User: The target is the curli assembly protein CsgC.

Target sequence: MHFLNRYITVLFLVVFALFYGQVPQDKIKAKLEIEKVEGNVKVTGTAENLTDVLRSAAYRLSVIKNNNKSNNQSNNDQVGIFTLQPNELQKLSTSQVNIAEGDEVVVLLLFYDENKQIIAKDRVVLGEEKKKTM

Starting minibinder: SELDEEDQELVREYERYMAEAERRNAAGGGSSAARARRRQERLDRNIELLRRIRRRQRRLAAAQ

Here is the predicted structure of the unmutated complex.
């Protein structure tokens, strides 16, 4: 057991030294998985505990659809809570959205702590790219 | 599980409440602003439930 703890400590220090300025220090990772299903897009929110301690959070998965031809917007939210064991990965929620011509869809996955602070996020834009208005 | 039975029951009770609120919201309709407020309220209630779960987890860890 003693030499195993020594290897874990050395590995941890090496990882920090090699990636310190290039990798965010996220404790829980939010990730959106995207899949096309019969003309629709299926988005799945996932959470991964990158630490060696139990982590819990609240989440919001938002699907925001804008159509640039009709100037319509819709917003669908799914919310929940998760608890993850050390190094556990879990699928949270899945949403399907139809993407028609002129649609731009923003999918946003946000994690919150008990103080309402955002502690992780992921964002995906789907559909027709919107030009800058300048 | 990651939550004990008491925490799981709290989550189930909250989920039943939110599902009932969604049914009322859908049946009644409403303005875009009213729908946005109800979405935010659902999140705020989840965060309040998270506080209770976290408080309980900290108490159990301290008893170890």
């Amino acid at each position: 057991m003693h030499f195993l703890n020594r290897y874990i400590t050395v590995l941890f220090l090496v990882v920090f030294a090699l990636f310190y300025g290039q990798v965010p220090q996220d404790k829980i990772k939010a990730k959106l998985e995207i899949e096309k299903v019969e003309g629709n897009v299926k988005v799945t929110g996932t959470a991964e505990n990158l630490t060696d301690v139990l982590r819990s959070a609240a989440y919001r998965l938002s699907v925001i659809k804008n159509n640039n031809k009709s100037n319509n917007q819709s917003n669908n939210d799914q919310v929940g809570i998760f608890t993850l064991q050390p190094n556990e990965l879990q699928k949270l929620s899945t949403s399907q959205v139809n993407i028609a011509e002129g649609d731009e869809v923003v999918v946003l996955l946000l994690f919150y702590d008990e103080n309402k602070q955002i502690i992780a996020k992921d964002r995906v834009v789907l559909g027709e790219e919107k030009k800058k208005t300048m | 599980s990651e939550l004990d039975e008491e925490d799981q029951e709290l989550v189930r009770e909250y989920e039943r409440y939110m599902a009932e609120a969604e049914r009322r919201n859908a049946a009644g309709g409403g303005s875009s602003a009213a729908r946005a407020r109800r979405r935010q309220e659902r999140l705020d209630r989840n965060i309040e439930l998270l506080r209770r779960i976290r408080r309980r987890q900290r108490r159990l860890a301290a008893a170890q």

Advisor: All structures and effects on binding here are computed, not measured, and reflect how a structure prediction model rates the interface.

User: What happens when the binder takes Glu2Ile, Leu50Phe and Arg54Glu?

Advisor: Glu2, in helix 1, has no lasting target contact. In helix 2, Leu50 nestles among target Ser56, Ala57, Ile81, Asp113 and Glu114, and Arg54 forms a salt bridge with that glutamate. This step is expected to reduce affinity sharply, and no reliable binding pose emerges. Charge repulsion at Glu114 and crowding by phenylalanine are both plausible causes.

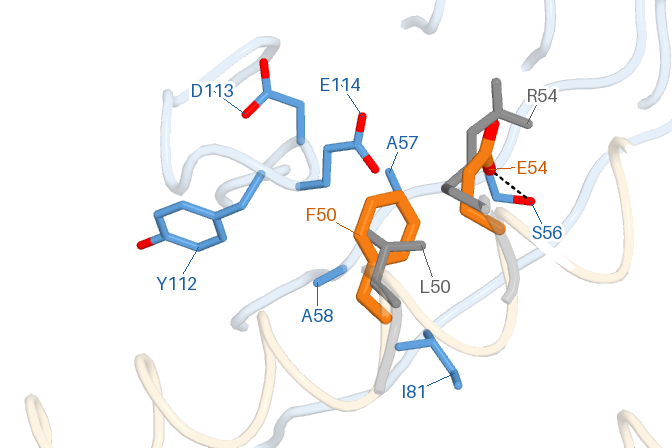
Leu50Phe and Arg54Glu near target Ser56, Ile81 and Glu114, with old side chains gray, new ones orange and target residues blue. The close-ups each come from a single predicted structure, whose polar contacts are dashed; the description keeps to bonds found in a majority of the models.

User: What about Asp44Glu, Ile47Glu and Leu50Tyr?

Advisor: Binder Asp44 pairs with target Lys116, Ile47 rests against target Tyr112, Glu114 and Lys116, and Leu50 fills the neighboring patch. The modelled interaction gets much weaker, with no dependable placement. Putting a charge where isoleucine packed may be costly, though tyrosine's bulk could also matter.

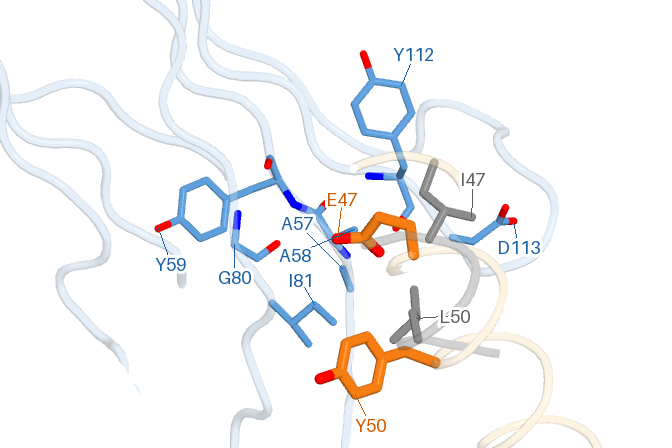
Leu50Tyr and Ile47Glu overlaid on the parent pose, near target Ala57, Ile81 and Tyr112.

User: And Asn46Asp alone?

Advisor: Asn46, in helix 2, lies against target Gly80 and Ile81. The variant is far inferior by the score, and its position on the target is uncertain. Aspartate is about the same size, which suggests that this uncharged stretch of strand tolerates a negative charge poorly.

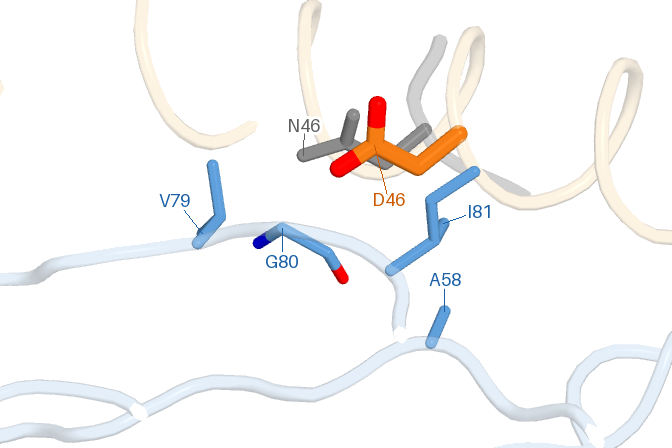
Asn46Asp beside target Val79, Gly80 and Ile81.

User: How do Gln40Ala, Asp44Gln and Arg58Asn fare?

Advisor: Binder Gln40 grazes target Arg60, while Asp44 and Arg58 form salt bridges with target Lys116 and Glu114, respectively. The substitutions are expected to reduce affinity greatly, and no convincing complex forms. Removing both charge pairs may be responsible, but their effects are not separated.

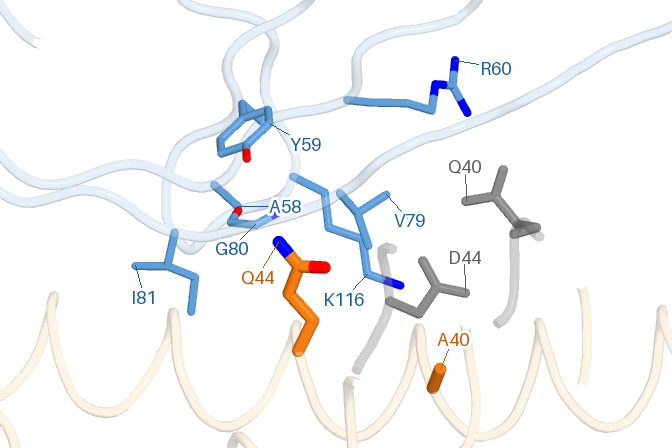
Asp44Gln and Gln40Ala overlaid on the parent pose, near target Arg60 and Lys116.

User: What does Leu43Asp do?

Advisor: Binder Leu43 sits against target Val79 and Tyr112. The modelled interaction gets weaker. The binder shifts, its new aspartate pairs with target Arg60, and its Arg39 stops packing against target Asp77. The new salt bridge apparently cannot repay the lost hydrophobic contact.

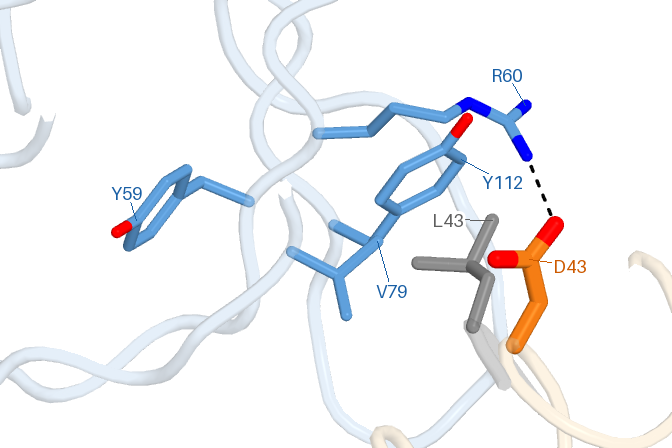
Leu43Asp among target Arg60, Val79 and Tyr112.

User: And Asp44Ser?

Advisor: This replaces the binder's salt-bridge partner for target Lys116. Predicted affinity is essentially unchanged. The pose moves and serine finds no steady contact, so that bridge looks dispensable. The starting design remains the parent sequence.

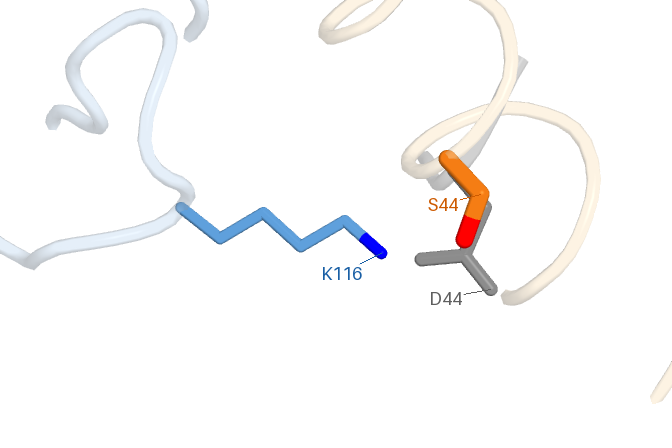
Asp44Ser beside target Lys116.

User: What comes of Gln40Arg, Leu43Tyr and Leu50Ala?

Advisor: Binder Gln40 skims target Arg60, Leu43 covers target Val79 and Tyr112, and Leu50 occupies the patch around target Ala57 and Ile81. The result is far inferior by the score and lacks a trustworthy pose. Alanine probably leaves a gap, while tyrosine may crowd its site and arginine may repel Arg60.

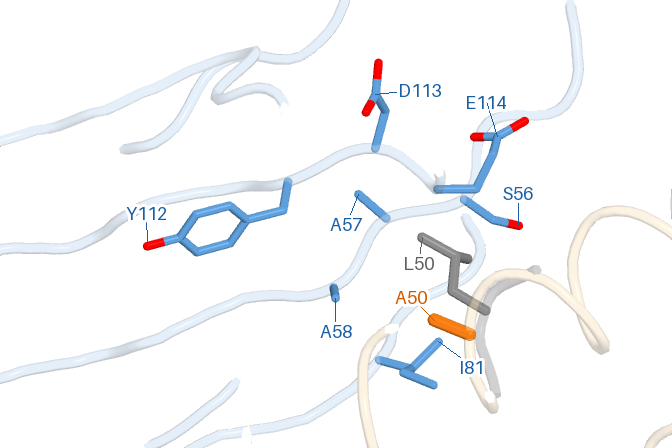
Leu50Ala overlaid on the parent pose, near target Ser56, Ala57, Ile81 and Asp113.

User: How about Gln40Arg with Arg42Lys and Gln57Met?

Advisor: Binder Gln40 and Arg42 only brush target Arg60 and Val79, respectively. Gln57 touches target Leu54 and hydrogen-bonds to target Ser56. The modelled interaction becomes much weaker, with no clear docking position. Methionine cannot replace that hydrogen bond well, but Gln40Arg, shared with the previous step, is also a suspect.

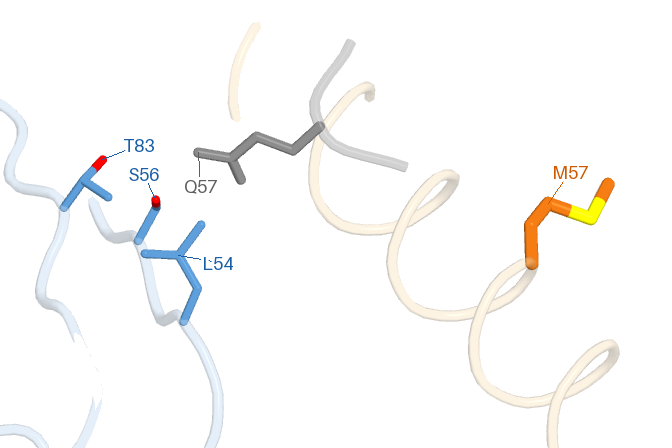
Gln57Met overlaid on the parent pose, near target Leu54, Ser56 and Thr83.

User: What is the effect of Arg39Asn?

Advisor: Arg39, in helix 2, leans on target Asp77 and forms a salt bridge with it. The substitution is expected to enhance affinity, and this variant becomes the parent sequence. Asparagine still touches Asp77, but the pose shifts. On helix 1, Asp7 gains a salt bridge to target Lys121, Leu10 meets the same lysine, and Tyr14 reaches target Arg60. Binder Asn46 leaves target Gly80. The shorter side chain may let the helices settle more favorably.

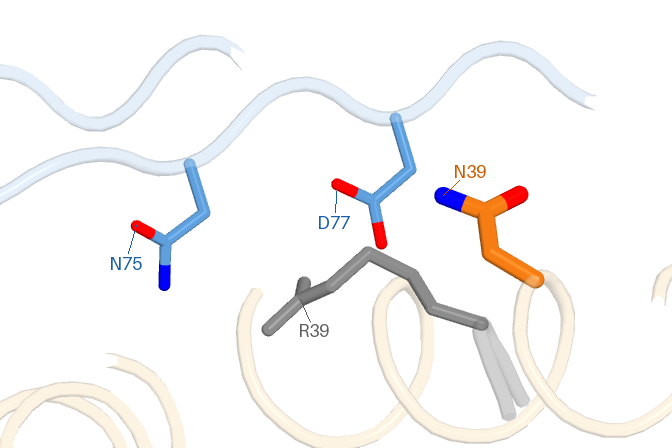
Arg39Asn near target Asn75 and Asp77.

User: From that parent sequence, what about Leu10Lys, Tyr14Asn and Leu50Pro?

Advisor: Binder Leu10 contacts target Lys121 and Arg123, Tyr14 touches target Leu108 and hydrogen-bonds to target Arg60, and Leu50 holds its usual patch. This step is expected to reduce affinity severely, leaving no reliable pose. Proline likely distorts helix 2, lysine would face positive charges, and asparagine gives up aromatic packing.

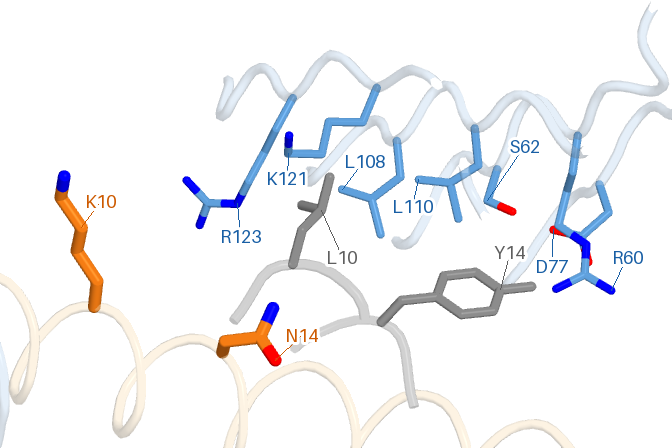
Tyr14Asn and Leu10Lys overlaid on the parent pose, near target Arg60, Leu108, Lys121 and Arg123.

User: And Asp7Trp, Tyr17Gln and Arg42Val?

Advisor: Binder Asp7 pairs with target Lys121, while Tyr17 and Arg42 rest on target Ile64 and Val79, respectively. By the score, the variant is far inferior, and it cannot be placed with confidence. Losing a charge pair while reshaping other contacts may explain this, but no single substitution can be blamed.

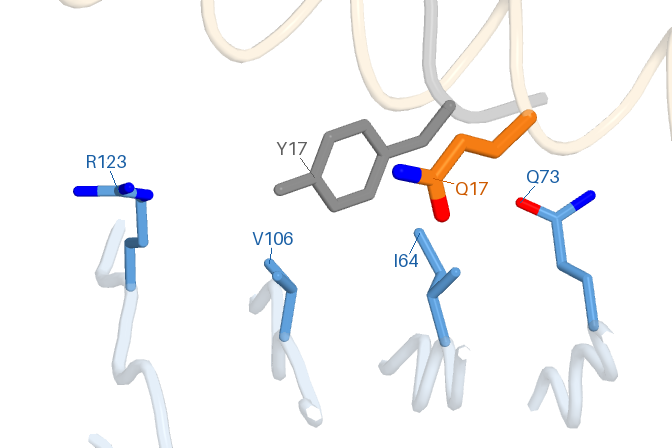
Tyr17Gln near target Ile64, Gln73 and Val106.

User: What does Asn46Ser change?

Advisor: In this parent sequence, Asn46 touches target Ile81. The modelled interaction stays about as strong, and the substitution is not carried forward. Serine keeps that contact, suggesting that a small neutral residue suffices. As the pose shifts, binder Met18 meets target Val79, while helix 1 loses its contacts with target Lys121 and its packing against Arg60, which therefore seem replaceable.

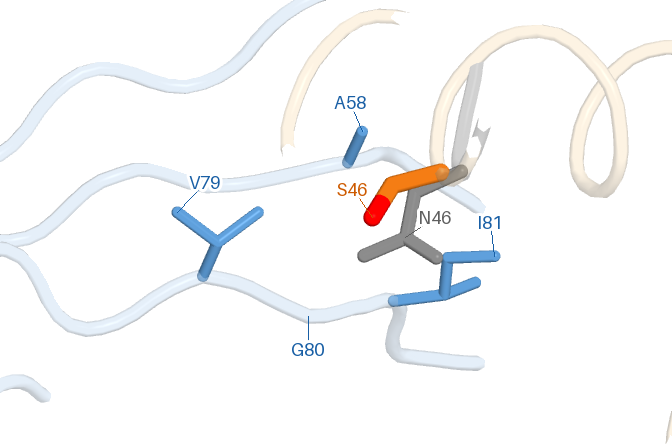
Asn46Ser beside target Val79, Gly80 and Ile81.

User: What about Ile47Thr?

Advisor: Binder Ile47 lies against target Tyr112, Glu114 and Lys116. This substitution alone is expected to reduce affinity greatly, and no dependable pose remains. Threonine is smaller and more polar, so it probably covers the aromatic ring and the neighboring side-chain carbons less well.

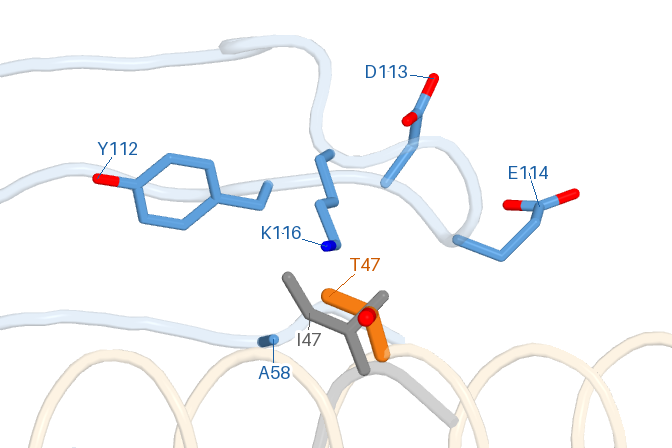
Ile47Thr among target Tyr112, Glu114 and Lys116.

User: And Val11Met, Arg35Asn and Ile47Tyr?

Advisor: Binder Val11 touches target Ile118, Arg35 grazes target Asn75, and Ile47 sits against target Tyr112 and the adjoining loop. The modelled interaction gets far weaker, with no credible placement. Tyrosine may be too bulky for a site that suits isoleucine, though the accompanying substitutions could contribute.

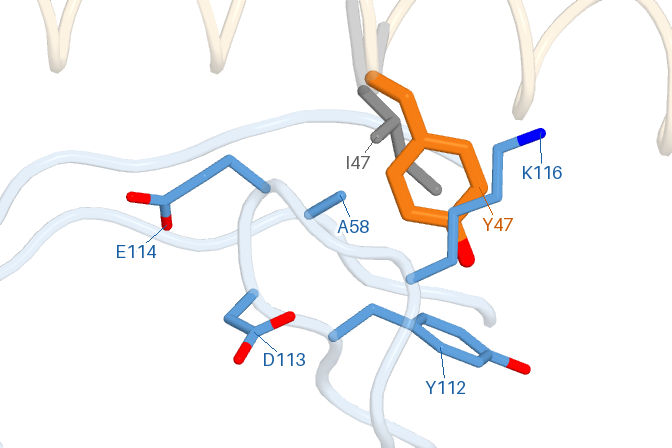
Ile47Tyr near target Ala58, Tyr112, Glu114 and Lys116.

User: How does Arg42Tyr fare?

Advisor: Binder Arg42 rests on target Val79. The variant is inferior by the score. Tyrosine hardly reaches that valine, and the pose shifts: binder Asn46 regains target Gly80, while Asp7, Leu10 and Tyr14 lose the interactions gained with Arg39Asn. Poorer packing at Val79 may matter, since Asn46Ser sheds the same helix 1 interactions without penalty.

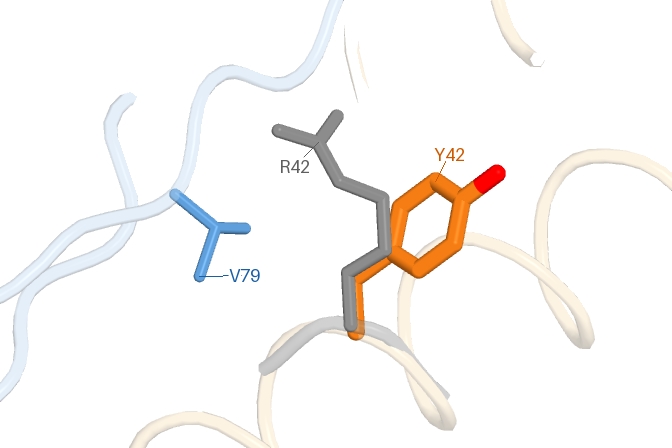
Arg42Tyr beside target Val79.

User: What follows from Asp7Ser, Arg51Ala and Arg54Tyr?

Advisor: Binder Asp7 pairs with target Lys121. Both arginines hold target Glu114, Arg51 by a hydrogen bond to its backbone and Arg54 by a salt bridge. The step is expected to reduce affinity. Serine still touches Lys121, and tyrosine contacts Glu114 and hydrogen-bonds to the backbone of target Ser56. However, alanine scarcely reaches Glu114, and binder Leu50 no longer packs there. A looser hold on that glutamate is a plausible cause, as is losing the Lys121 bridge.

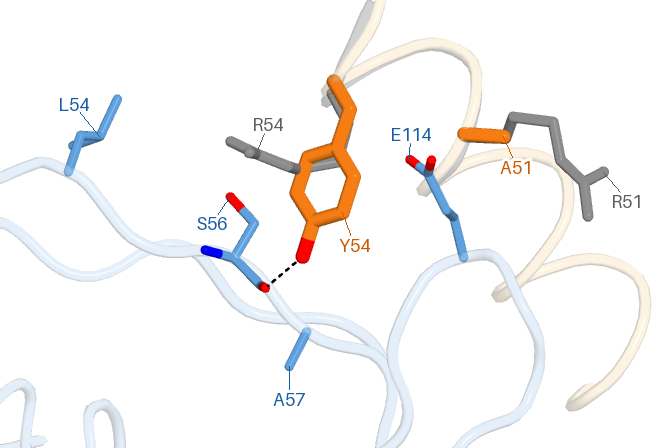
Arg54Tyr and Arg51Ala near target Ser56 and Glu114.

User: What about Tyr17Phe, Arg42Tyr and Leu49Phe?

Advisor: Binder Tyr17, Arg42 and Leu49 contact target Ile64, Val79 and Ile81, respectively. The modelled interaction gets stronger, and all three substitutions enter the parent sequence. Phe17 has no steady contact, and Tyr42 and Phe49 only brush their partners. In the shifted pose, binder Tyr14 moves from target Arg60 to Ile81, Asn46 regains target Gly80, and Asp7 and Leu10 lose their hold on target Lys121. The new side chains' contacts do not explain the gain, though repositioning might. Arg42Tyr is unfavorable alone, so its companions appear to offset or alter its effect.

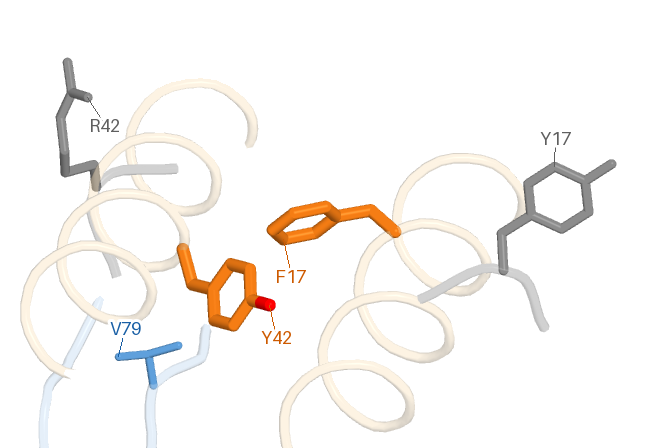
Tyr17Phe and Arg42Tyr with target Val79, the old binder overlaid on the new pose.

User: On this parent sequence, what does Asn46Arg do?

Advisor: Binder Asn46 again lies against target Gly80 and Ile81. The variant is far inferior by the score, with no reliable pose. A long, charged side chain probably fits badly so close to the strand.

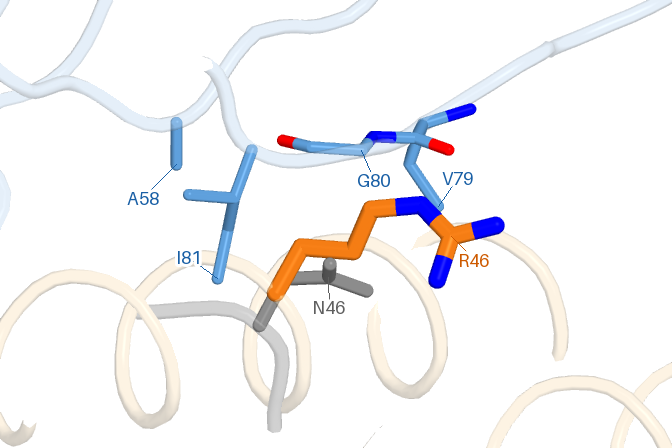
Asn46Arg overlaid on the parent pose, near target Val79, Gly80 and Ile81.

User: And Asn46Gln?

Advisor: This lengthens the side chain facing target Gly80 and Ile81 by one carbon. It is expected to reduce affinity sharply. Glutamine keeps both contacts and adds target Val79, but binder Tyr14 loses target Ile81. With the amide retained, length is the likely problem, consistent with serine being tolerated earlier.

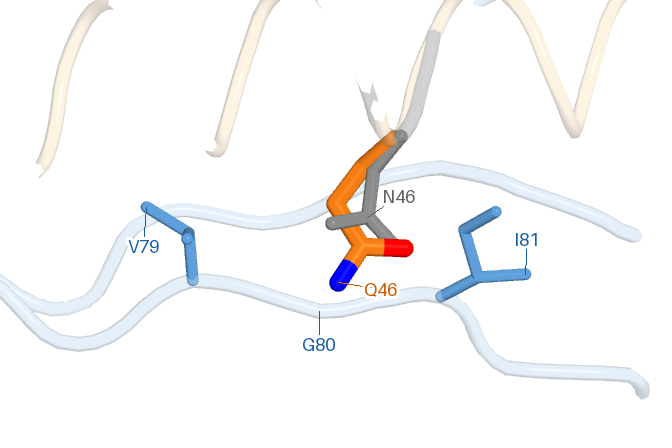
Asn46Gln near target Val79, Gly80 and Ile81, the old binder overlaid on the new pose.

User: Which design is best overall?

Advisor: It carries Tyr17Phe, Arg39Asn, Arg42Tyr and Leu49Phe. It is far superior to the start by the score, and its interface is predicted with confidence.

Final sequence: SELDEEDQELVREYERFMAEAERRNAAGGGSSAARARRNQEYLDRNIEFLRRIRRRQRRLAAAQ

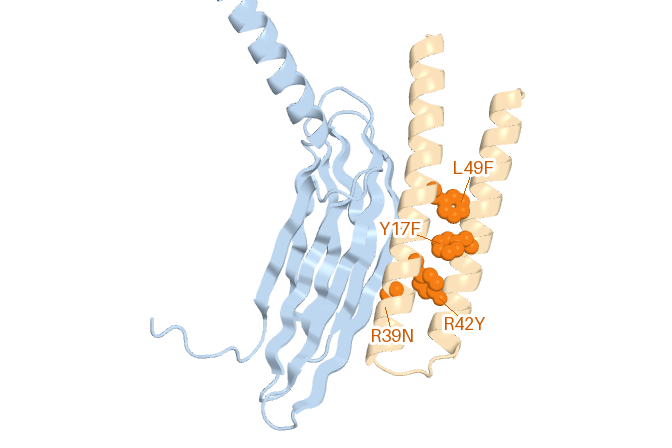
The final complex, with the target pale blue, the binder pale orange and side chains that differ from the start as orange spheres.

User: What does this target want from a binder?

Advisor: The predictions favor a helix that lays aliphatic side chains, binder Leu43, Ile47 and Leu50, across target Val79, Ile81, Tyr112 and the adjoining loop. Single substitutions argue against aspartate at binder position 43 and threonine at 47, while the case for Leu50 rests on its contacts and on combined changes. Position 46, facing target Gly80 and Ile81, favors a small neutral residue, asparagine or serine, over a charged or longer one.

Around this core, the favored design surrounds target Glu114 with binder Arg51, Arg54 and Arg58, and hydrogen-bonds Gln40 and Gln57 to target Arg60 and Ser56, although none of these is tested alone. Salt bridges are not equally valuable: the one from binder Asp44 appears optional in the starting design, and asparagine outperforms arginine at 39. Aromatic residues at binder positions 17, 42 and 49 are supported only as a set, and helix 1 contacts vary with the pose. Overall, the predictions favor preserving the snug core and avoiding added charge, extra bulk or proline within it.